How does a small helical protein grip a surface made mostly of loops? The site on this DUF3293 domain-containing protein from an unclassified Nitrosospira mixes oily side chains with polar groups and exposed backbone, and a binder must compete with water for them.

The target sequence: MAKSEVSDDLIAAYRAAAYRIKPGLEPGCDAIILRVGHYSEPLSRLFAASGHQCAAFITACNPFSMPQSDEQNVAASARLYDKLNRQLGNAGRIREGEGCDPAGAWPGEKSFLALGLDLETSRALGGEFGQNAIVWADADAIPRLVLLR

The starting binder, a 93-residue miniprotein: SEKDYLQRQIIKYFQLPFKYRKKMSKKQWKRFIEVMQKINAYQGLSARFLRKYASLMKRLARAAKARDSREISRTLRELEDLYREIKAEAERQ

Modelled complex:
Amino acid sequence: MAKSEVSDDLIAAYRAAAYRIKPGLEPGCDAIILRVGHYSEPLSRLFAASGHQCAAFITACNPFSMPQSDEQNVAASARLYDKLNRQLGNAGRIREGEGCDPAGAWPGEKSFLALGLDLETSRALGGEFGQNAIVWADADAIPRLVLLR
Amino acid sequence: SEKDYLQRQIIKYFQLPFKYRKKMSKKQWKRFIEVMQKINAYQGLSARFLRKYASLMKRLARAAKARDSREISRTLRELEDLYREIKAEAERQ
Repeated sequence: MAKSEVSDDLIAAYRAAAYRIKPGLEPGCDAIILRVGHYSEPLSRLFAASGHQCAAFITACNPFSMPQSDEQNVAASARLYDKLNRQLGNAGRIREGEGCDPAGAWPGEKSFLALGLDLETSRALGGEFGQNAIVWADADAIPRLVLLR
Repeated sequence: SEKDYLQRQIIKYFQLPFKYRKKMSKKQWKRFIEVMQKINAYQGLSARFLRKYASLMKRLARAAKARDSREISRTLRELEDLYREIKAEAERQ
């Protein structure tokens, strides 16, 4: 079997993380917390309300899990947002989020939930921004960790 | 290329301190993350700087594994010294 370039310790950290989606301004846009391998009722409701059947949770922060400056992460996040907006054609399909280490050992990573972004496009975007993994859910609303390396 | 190899080495060696992150105090770990953010703001580091960076990450991991708080702090200080050296070199160019 081809061995991942990402250590088991990092993979375990990604699986244990909370992938938080910030509340929106509109009614019914409550915060959502995604956990890898766990059904998300709020994500399922979001799919039903929006008509989308998949979603990606992607960050541009800290390529290869190497901490970089806040300025670099802000710039990278802006580039990712621009690409998502162009891919989706509708900013309403993009919600801001944050990947969080529950123990607080890792700085929160600004992230985006992209509604209706298919798995292959999601993998390509994550790879473009040097990510080790992304989180992706299909219609069953069970987020999956997708290793890119 | 040599740069690509050394960059992969740095990424690999970061995973070593991460393995033992819970054996450092929160303050020590935060200090490590902050110095990495400062160093990683520079692109195109020389092979000399990249080797020192990798060596210090391995040393940090070893100190953390041993729960050697004094050695962890000494290693973090040397990482901070490395940042200052990189900054000074960049300012001369």

Every structure and outcome here is computed; nothing has been measured. Replacements are always in the binder, and each candidate is compared with the working design, the best so far.

Problem: Is F14G+A41S positive, negative or null for affinity?

Solution: Strongly negative, by prediction. F14, in the binder's first helix, packs against target S65, M66, P67 and W106, while A41, in the second, grazes target S69 and Q72. The candidate has no reliable bound pose. Glycine removes the ring and favors helices poorly, a plausible cause, though the two replacements arrive together.

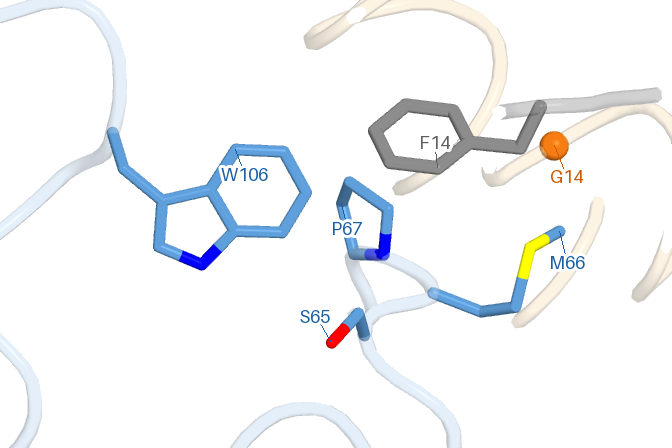
F14G beside target S65, M66, P67 and W106, with the old side chain gray, the new orange and the target's residues blue. Throughout, dashed lines are the polar contacts of just the one model drawn; the text goes by what most predictions agree on, which may be fewer bonds.

Problem: Does the I10L+A41S variant hold the target more tightly?

Solution: Seemingly not; its predicted grip loosens greatly, with no convincing pose. Binder I10 only brushes target M66, and A41 is just as peripheral. These slight contacts do not explain so large a loss.

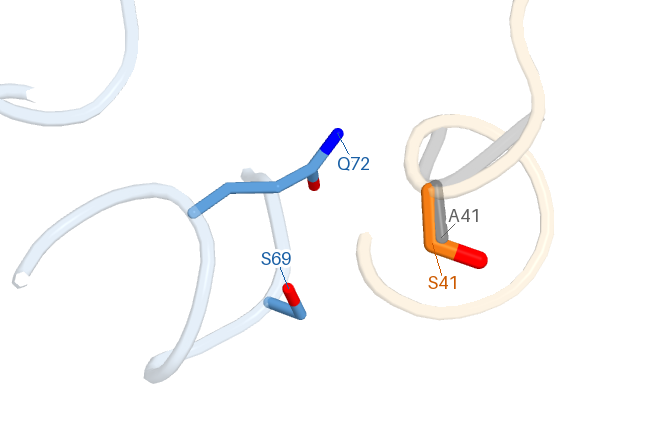
A41S beside target S69 and Q72.

Problem: What does F14Y+F18N do to affinity?

Solution: It lowers predicted affinity sharply, leaving the pose uncertain. Binder F18 normally rests on target D9, L10, A13 and W106. Asparagine offers much less oily surface there, while tyrosine adds a hydroxyl that may be awkward to bury. Either could be responsible.

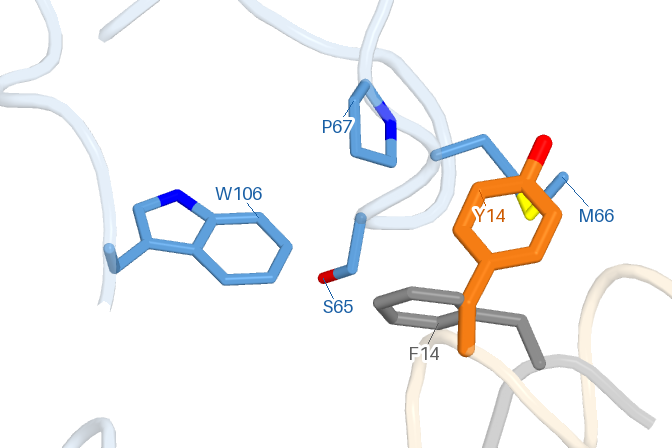
F14Y, laid onto the earlier pose, with target S65, M66, P67 and W106.

Problem: How does K12N+A41S+Q43E affect affinity?

Solution: Predicted affinity increases, and this becomes the working design. Binder K12 has no steady contact, whereas N12 just reaches target R149. S41 still grazes target S69 and Q72, and loop residue 43 loses its faint touch on Q72. Removing a positive charge near an arginine may help, but no replacement can claim the credit alone.

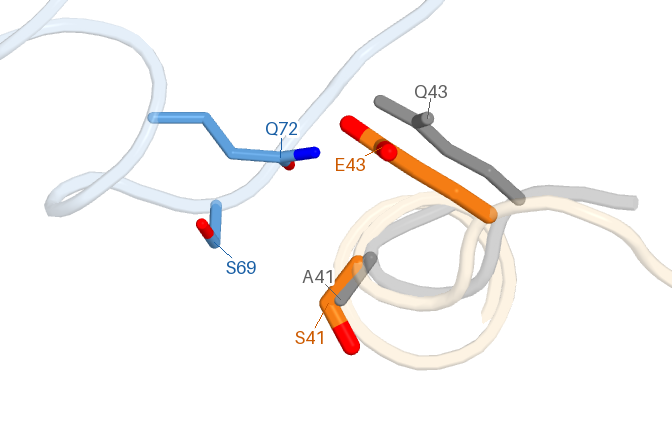
A41S and Q43E with target S69 and Q72.

Problem: Is the Q15R+N40P variant a stronger binder?

Solution: No, it is predicted to be far weaker, with no dependable pose. Binder Q15 hydrogen-bonds to target S7 and the backbone of E5 and S7; binder N40 bonds to the target's P67 backbone and, through its own backbone, to Q72. Arginine probably overshoots these partners, and proline cannot donate a hydrogen bond.

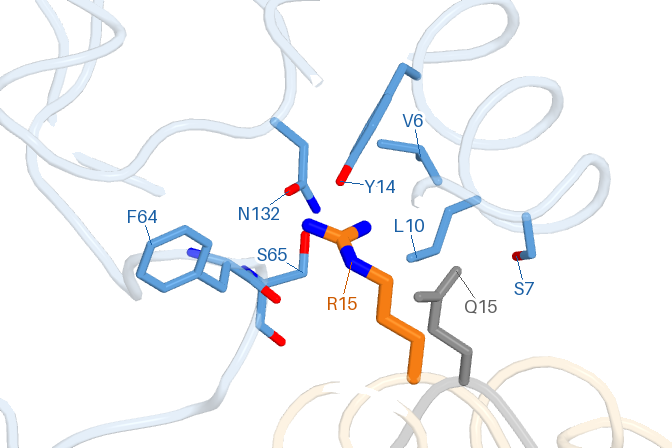
Q15R, laid onto the earlier pose, among target V6, S7, L10, Y14, F64, S65 and N132.

Problem: Is F14L+Q37N a better, worse or equivalent binder?

Solution: Much worse in the model, which cannot place it confidently. Binder Q37 lies against target P67 and Q68 and hydrogen-bonds to the Q68 backbone. Asparagine keeps the amide but may fall short, while leucine lacks the flat face of F14.

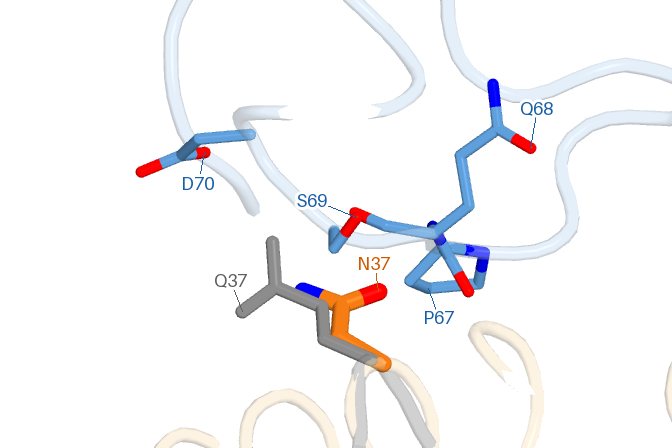
Q37N, laid onto the earlier pose, near target P67, Q68, S69 and D70.

Problem: Does P17A+K23R rate as positive, negative or null for affinity?

Solution: Strongly positive, by prediction, and both replacements carry forward. Neither first-helix position contacts the target steadily, before or after. Binder F14 even loses its packing on target S65, and Q15 a hydrogen bond to S7, so contacts do not explain the gain. Alanine may steady the helix between F14 and F18, though K23R could also contribute.

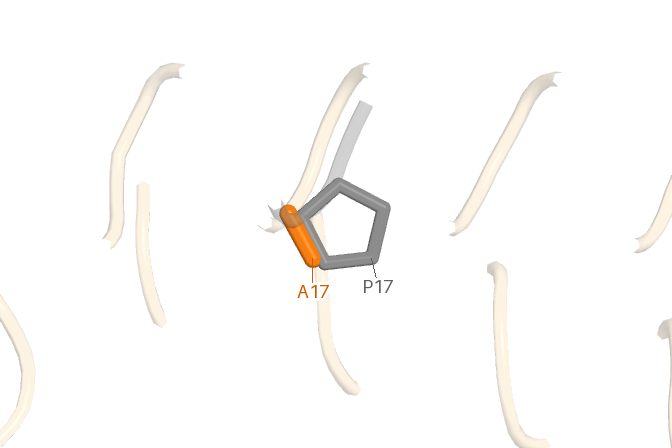
P17A, with no target residue close enough to draw.

Problem: Does the I11Y+F18S variant grip the target more tightly?

Solution: Seemingly not; its modelled grip is far looser, and no clear pose emerges. Binder I11 nestles against target F64 and M66, where tyrosine may be too bulky. Serine meanwhile removes the ring that covers target L10 and W106.

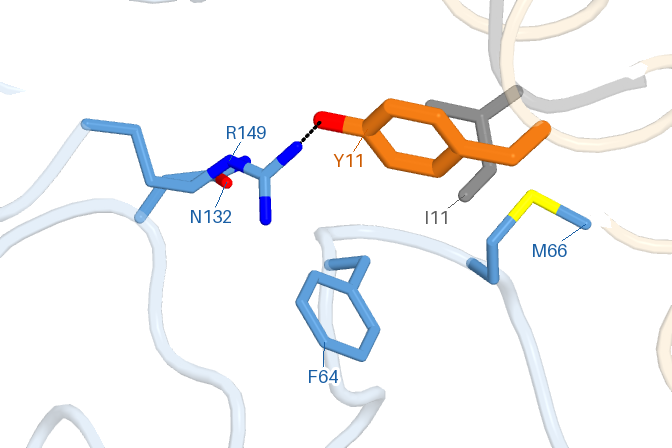
I11Y with target F64, M66, N132 and R149.

Problem: What happens to affinity with R8D+I10L?

Solution: It rises in the prediction, and the working design takes both. Binder R8 has no steady partner, but D8 packs against target A2 and K3, plausibly helped by the lysine's opposite charge. L10 brushes target M66 as isoleucine did. I10L and A41S, costly together earlier, now coexist, so their effect seems to depend on context.

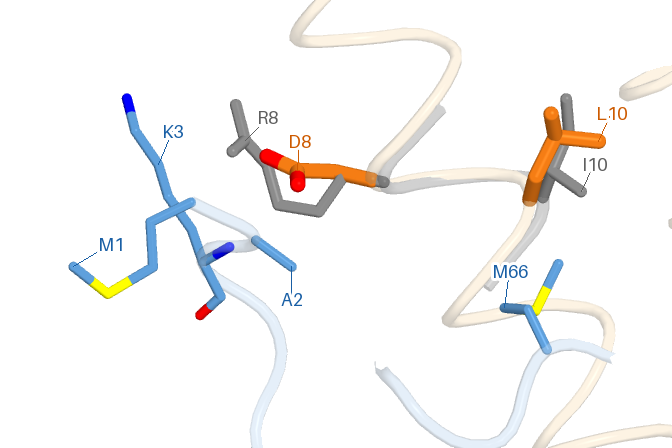
R8D and I10L with target M1, A2, K3 and M66.

Problem: What is the effect of I11H+E43M on affinity?

Solution: Computed affinity decreases steeply. Binder H11 still packs on target F64 and M66, and M43 grazes target Q72 as E43 does in the working design. The contacts barely change, but a polar ring may suit that oily patch less well than isoleucine.

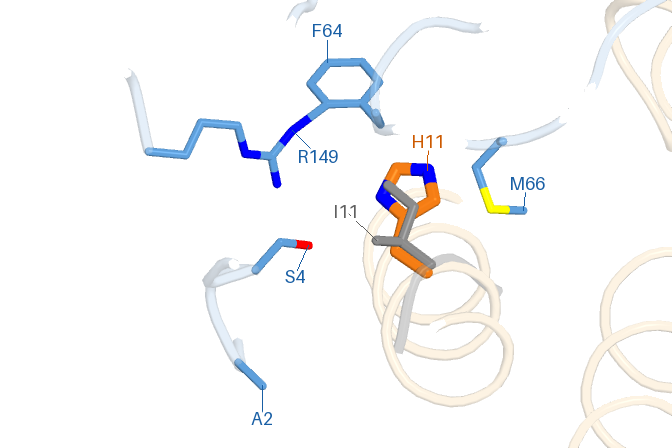
I11H with target A2, S4, F64, M66 and R149.

Problem: Does N12R+F14L+W29F make a stronger binder?

Solution: No, a far weaker one is predicted, without a trustworthy pose. By now binder N12 hydrogen-bonds to target S4, and arginine may be too long to copy it. F14L removes the ring from target M66 and P67. Binder W29 packs on target A105 and bonds to its backbone, which phenylalanine, lacking the ring NH, cannot do.

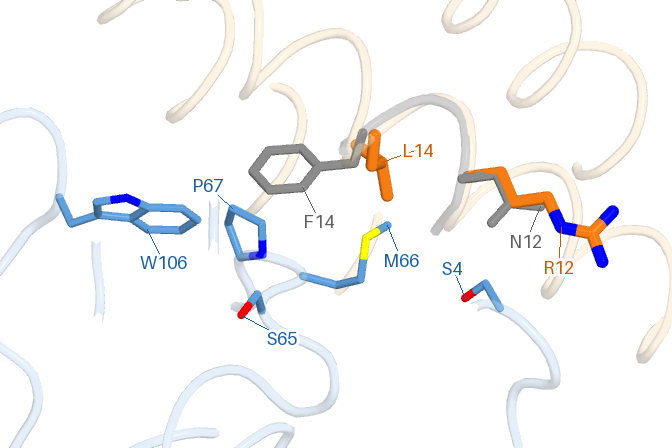
F14L and N12R, laid onto the earlier pose, with target S4, S65, M66, P67 and W106.

Problem: Does D8Y+N12E+F18W bind better, worse or about the same?

Solution: Worse, according to the model. Binder W18 keeps the phenylalanine's partners and adds target A105. However, Y8 and E12 let go of target A2, K3 and S4, and binder Q15 loses its bond to the target's E5 backbone. These losses may outweigh anything the larger ring offers.

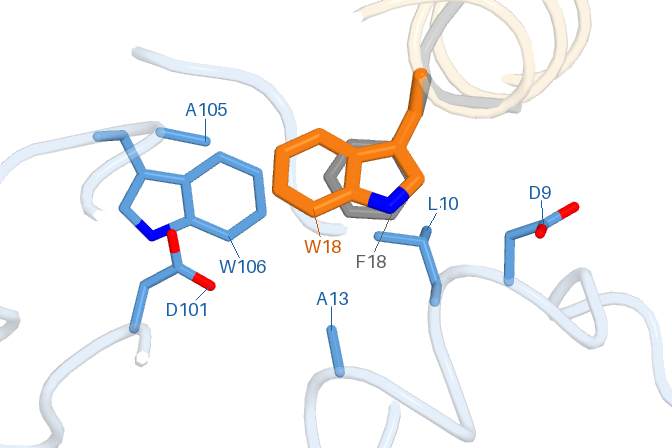
F18W among target D9, L10, A13, D101, A105 and W106.

Problem: Is M36L+E43A positive, negative or null for affinity?

Solution: Negative, the model suggests. Binder M36 spans target M66 and P67, but the shorter leucine reaches only P67, and A43 slips away from target Q72. Binder Q15 regains its bond to target S7, while D8 loses target K3. Thinner coverage of M66 may be part of the cost.

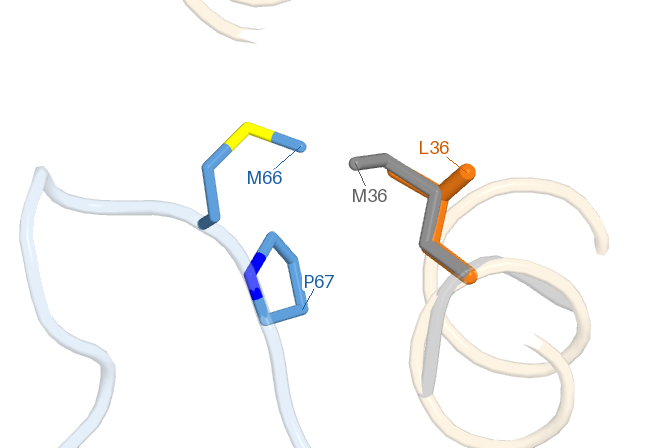
M36L against target M66 and P67.

Problem: Does the M36F+Q37S variant hold on more tightly?

Solution: Seemingly not; its predicted hold weakens greatly. Binder F36 still covers target M66 and P67. S37 keeps its packing but trades the bond to the target's Q68 backbone for a backbone-to-backbone bond with S69, and the bond to target Q72 passes from binder N40 to S41. A rigid ring and a shortened side chain may shift how the second helix sits.

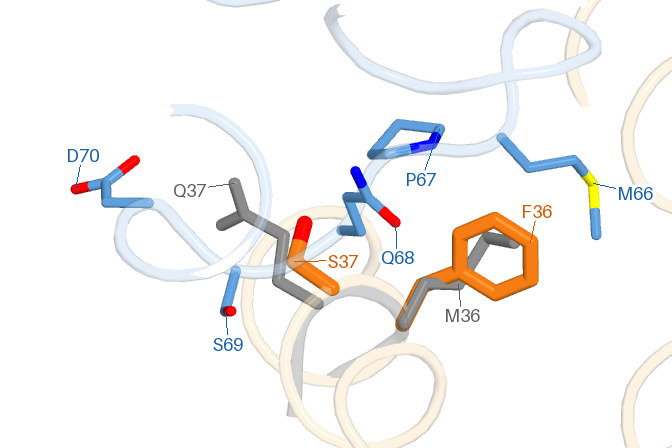
Q37S and M36F with target M66, P67, Q68, S69 and D70.

Problem: What does D8N+N12H+F14I do to affinity?

Solution: It lowers computed affinity drastically, and the pose becomes uncertain. Binder N8 lacks the charge that may attract target K3, histidine reshapes the partner for target S4, and isoleucine replaces the ring over target M66 and P67. Their separate costs are unknown.

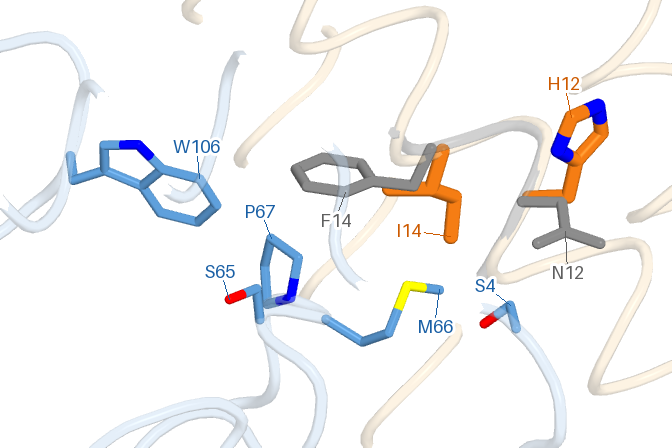
F14I and N12H, laid onto the earlier pose, with target S4, S65, M66, P67 and W106.

The best design overall carries R8D+I10L+K12N+P17A+K23R+A41S+Q43E. It has a confidently modelled interface and is predicted to bind far better than the start.

Its sequence: SEKDYLQDQLINYFQLAFKYRKRMSKKQWKRFIEVMQKINSYEGLSARFLRKYASLMKRLARAAKARDSREISRTLRELEDLYREIKAEAERQ

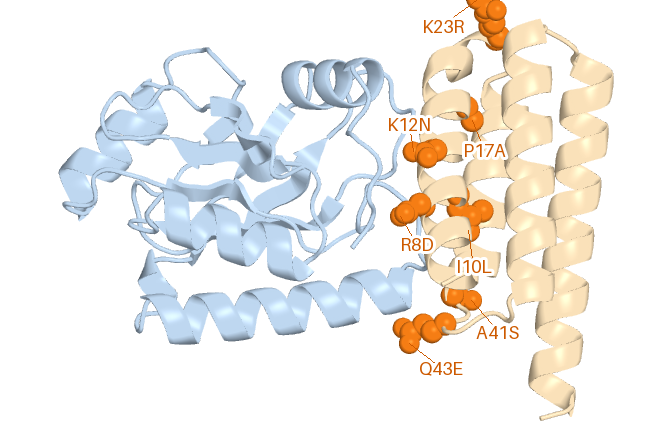
The whole final complex, with the target pale blue, the binder pale orange and side chains that differ from the start as orange spheres.

So what does this target want? The predictions favor an oily center: binder I11, F14, I33 and flexible M36 over the target's F64–P67 loop, with F18 on target L10 and W106. Around it they favor hydrogen-bonding side chains of the right reach, with binder Q15, W29, Q37 and N40 meeting the target backbone at E5, A105, Q68 and P67. Near the target's N-terminus, they favor a short acid at binder position 8 and a small amide at 12; within the first helix, alanine at 17, tested alongside R23.

The predictions argue against replacing F14, shrinking F18, putting polar rings at 11, shortening M36 or Q37, and introducing proline at 40. Since every candidate combines replacements, each of these preferences remains an inference.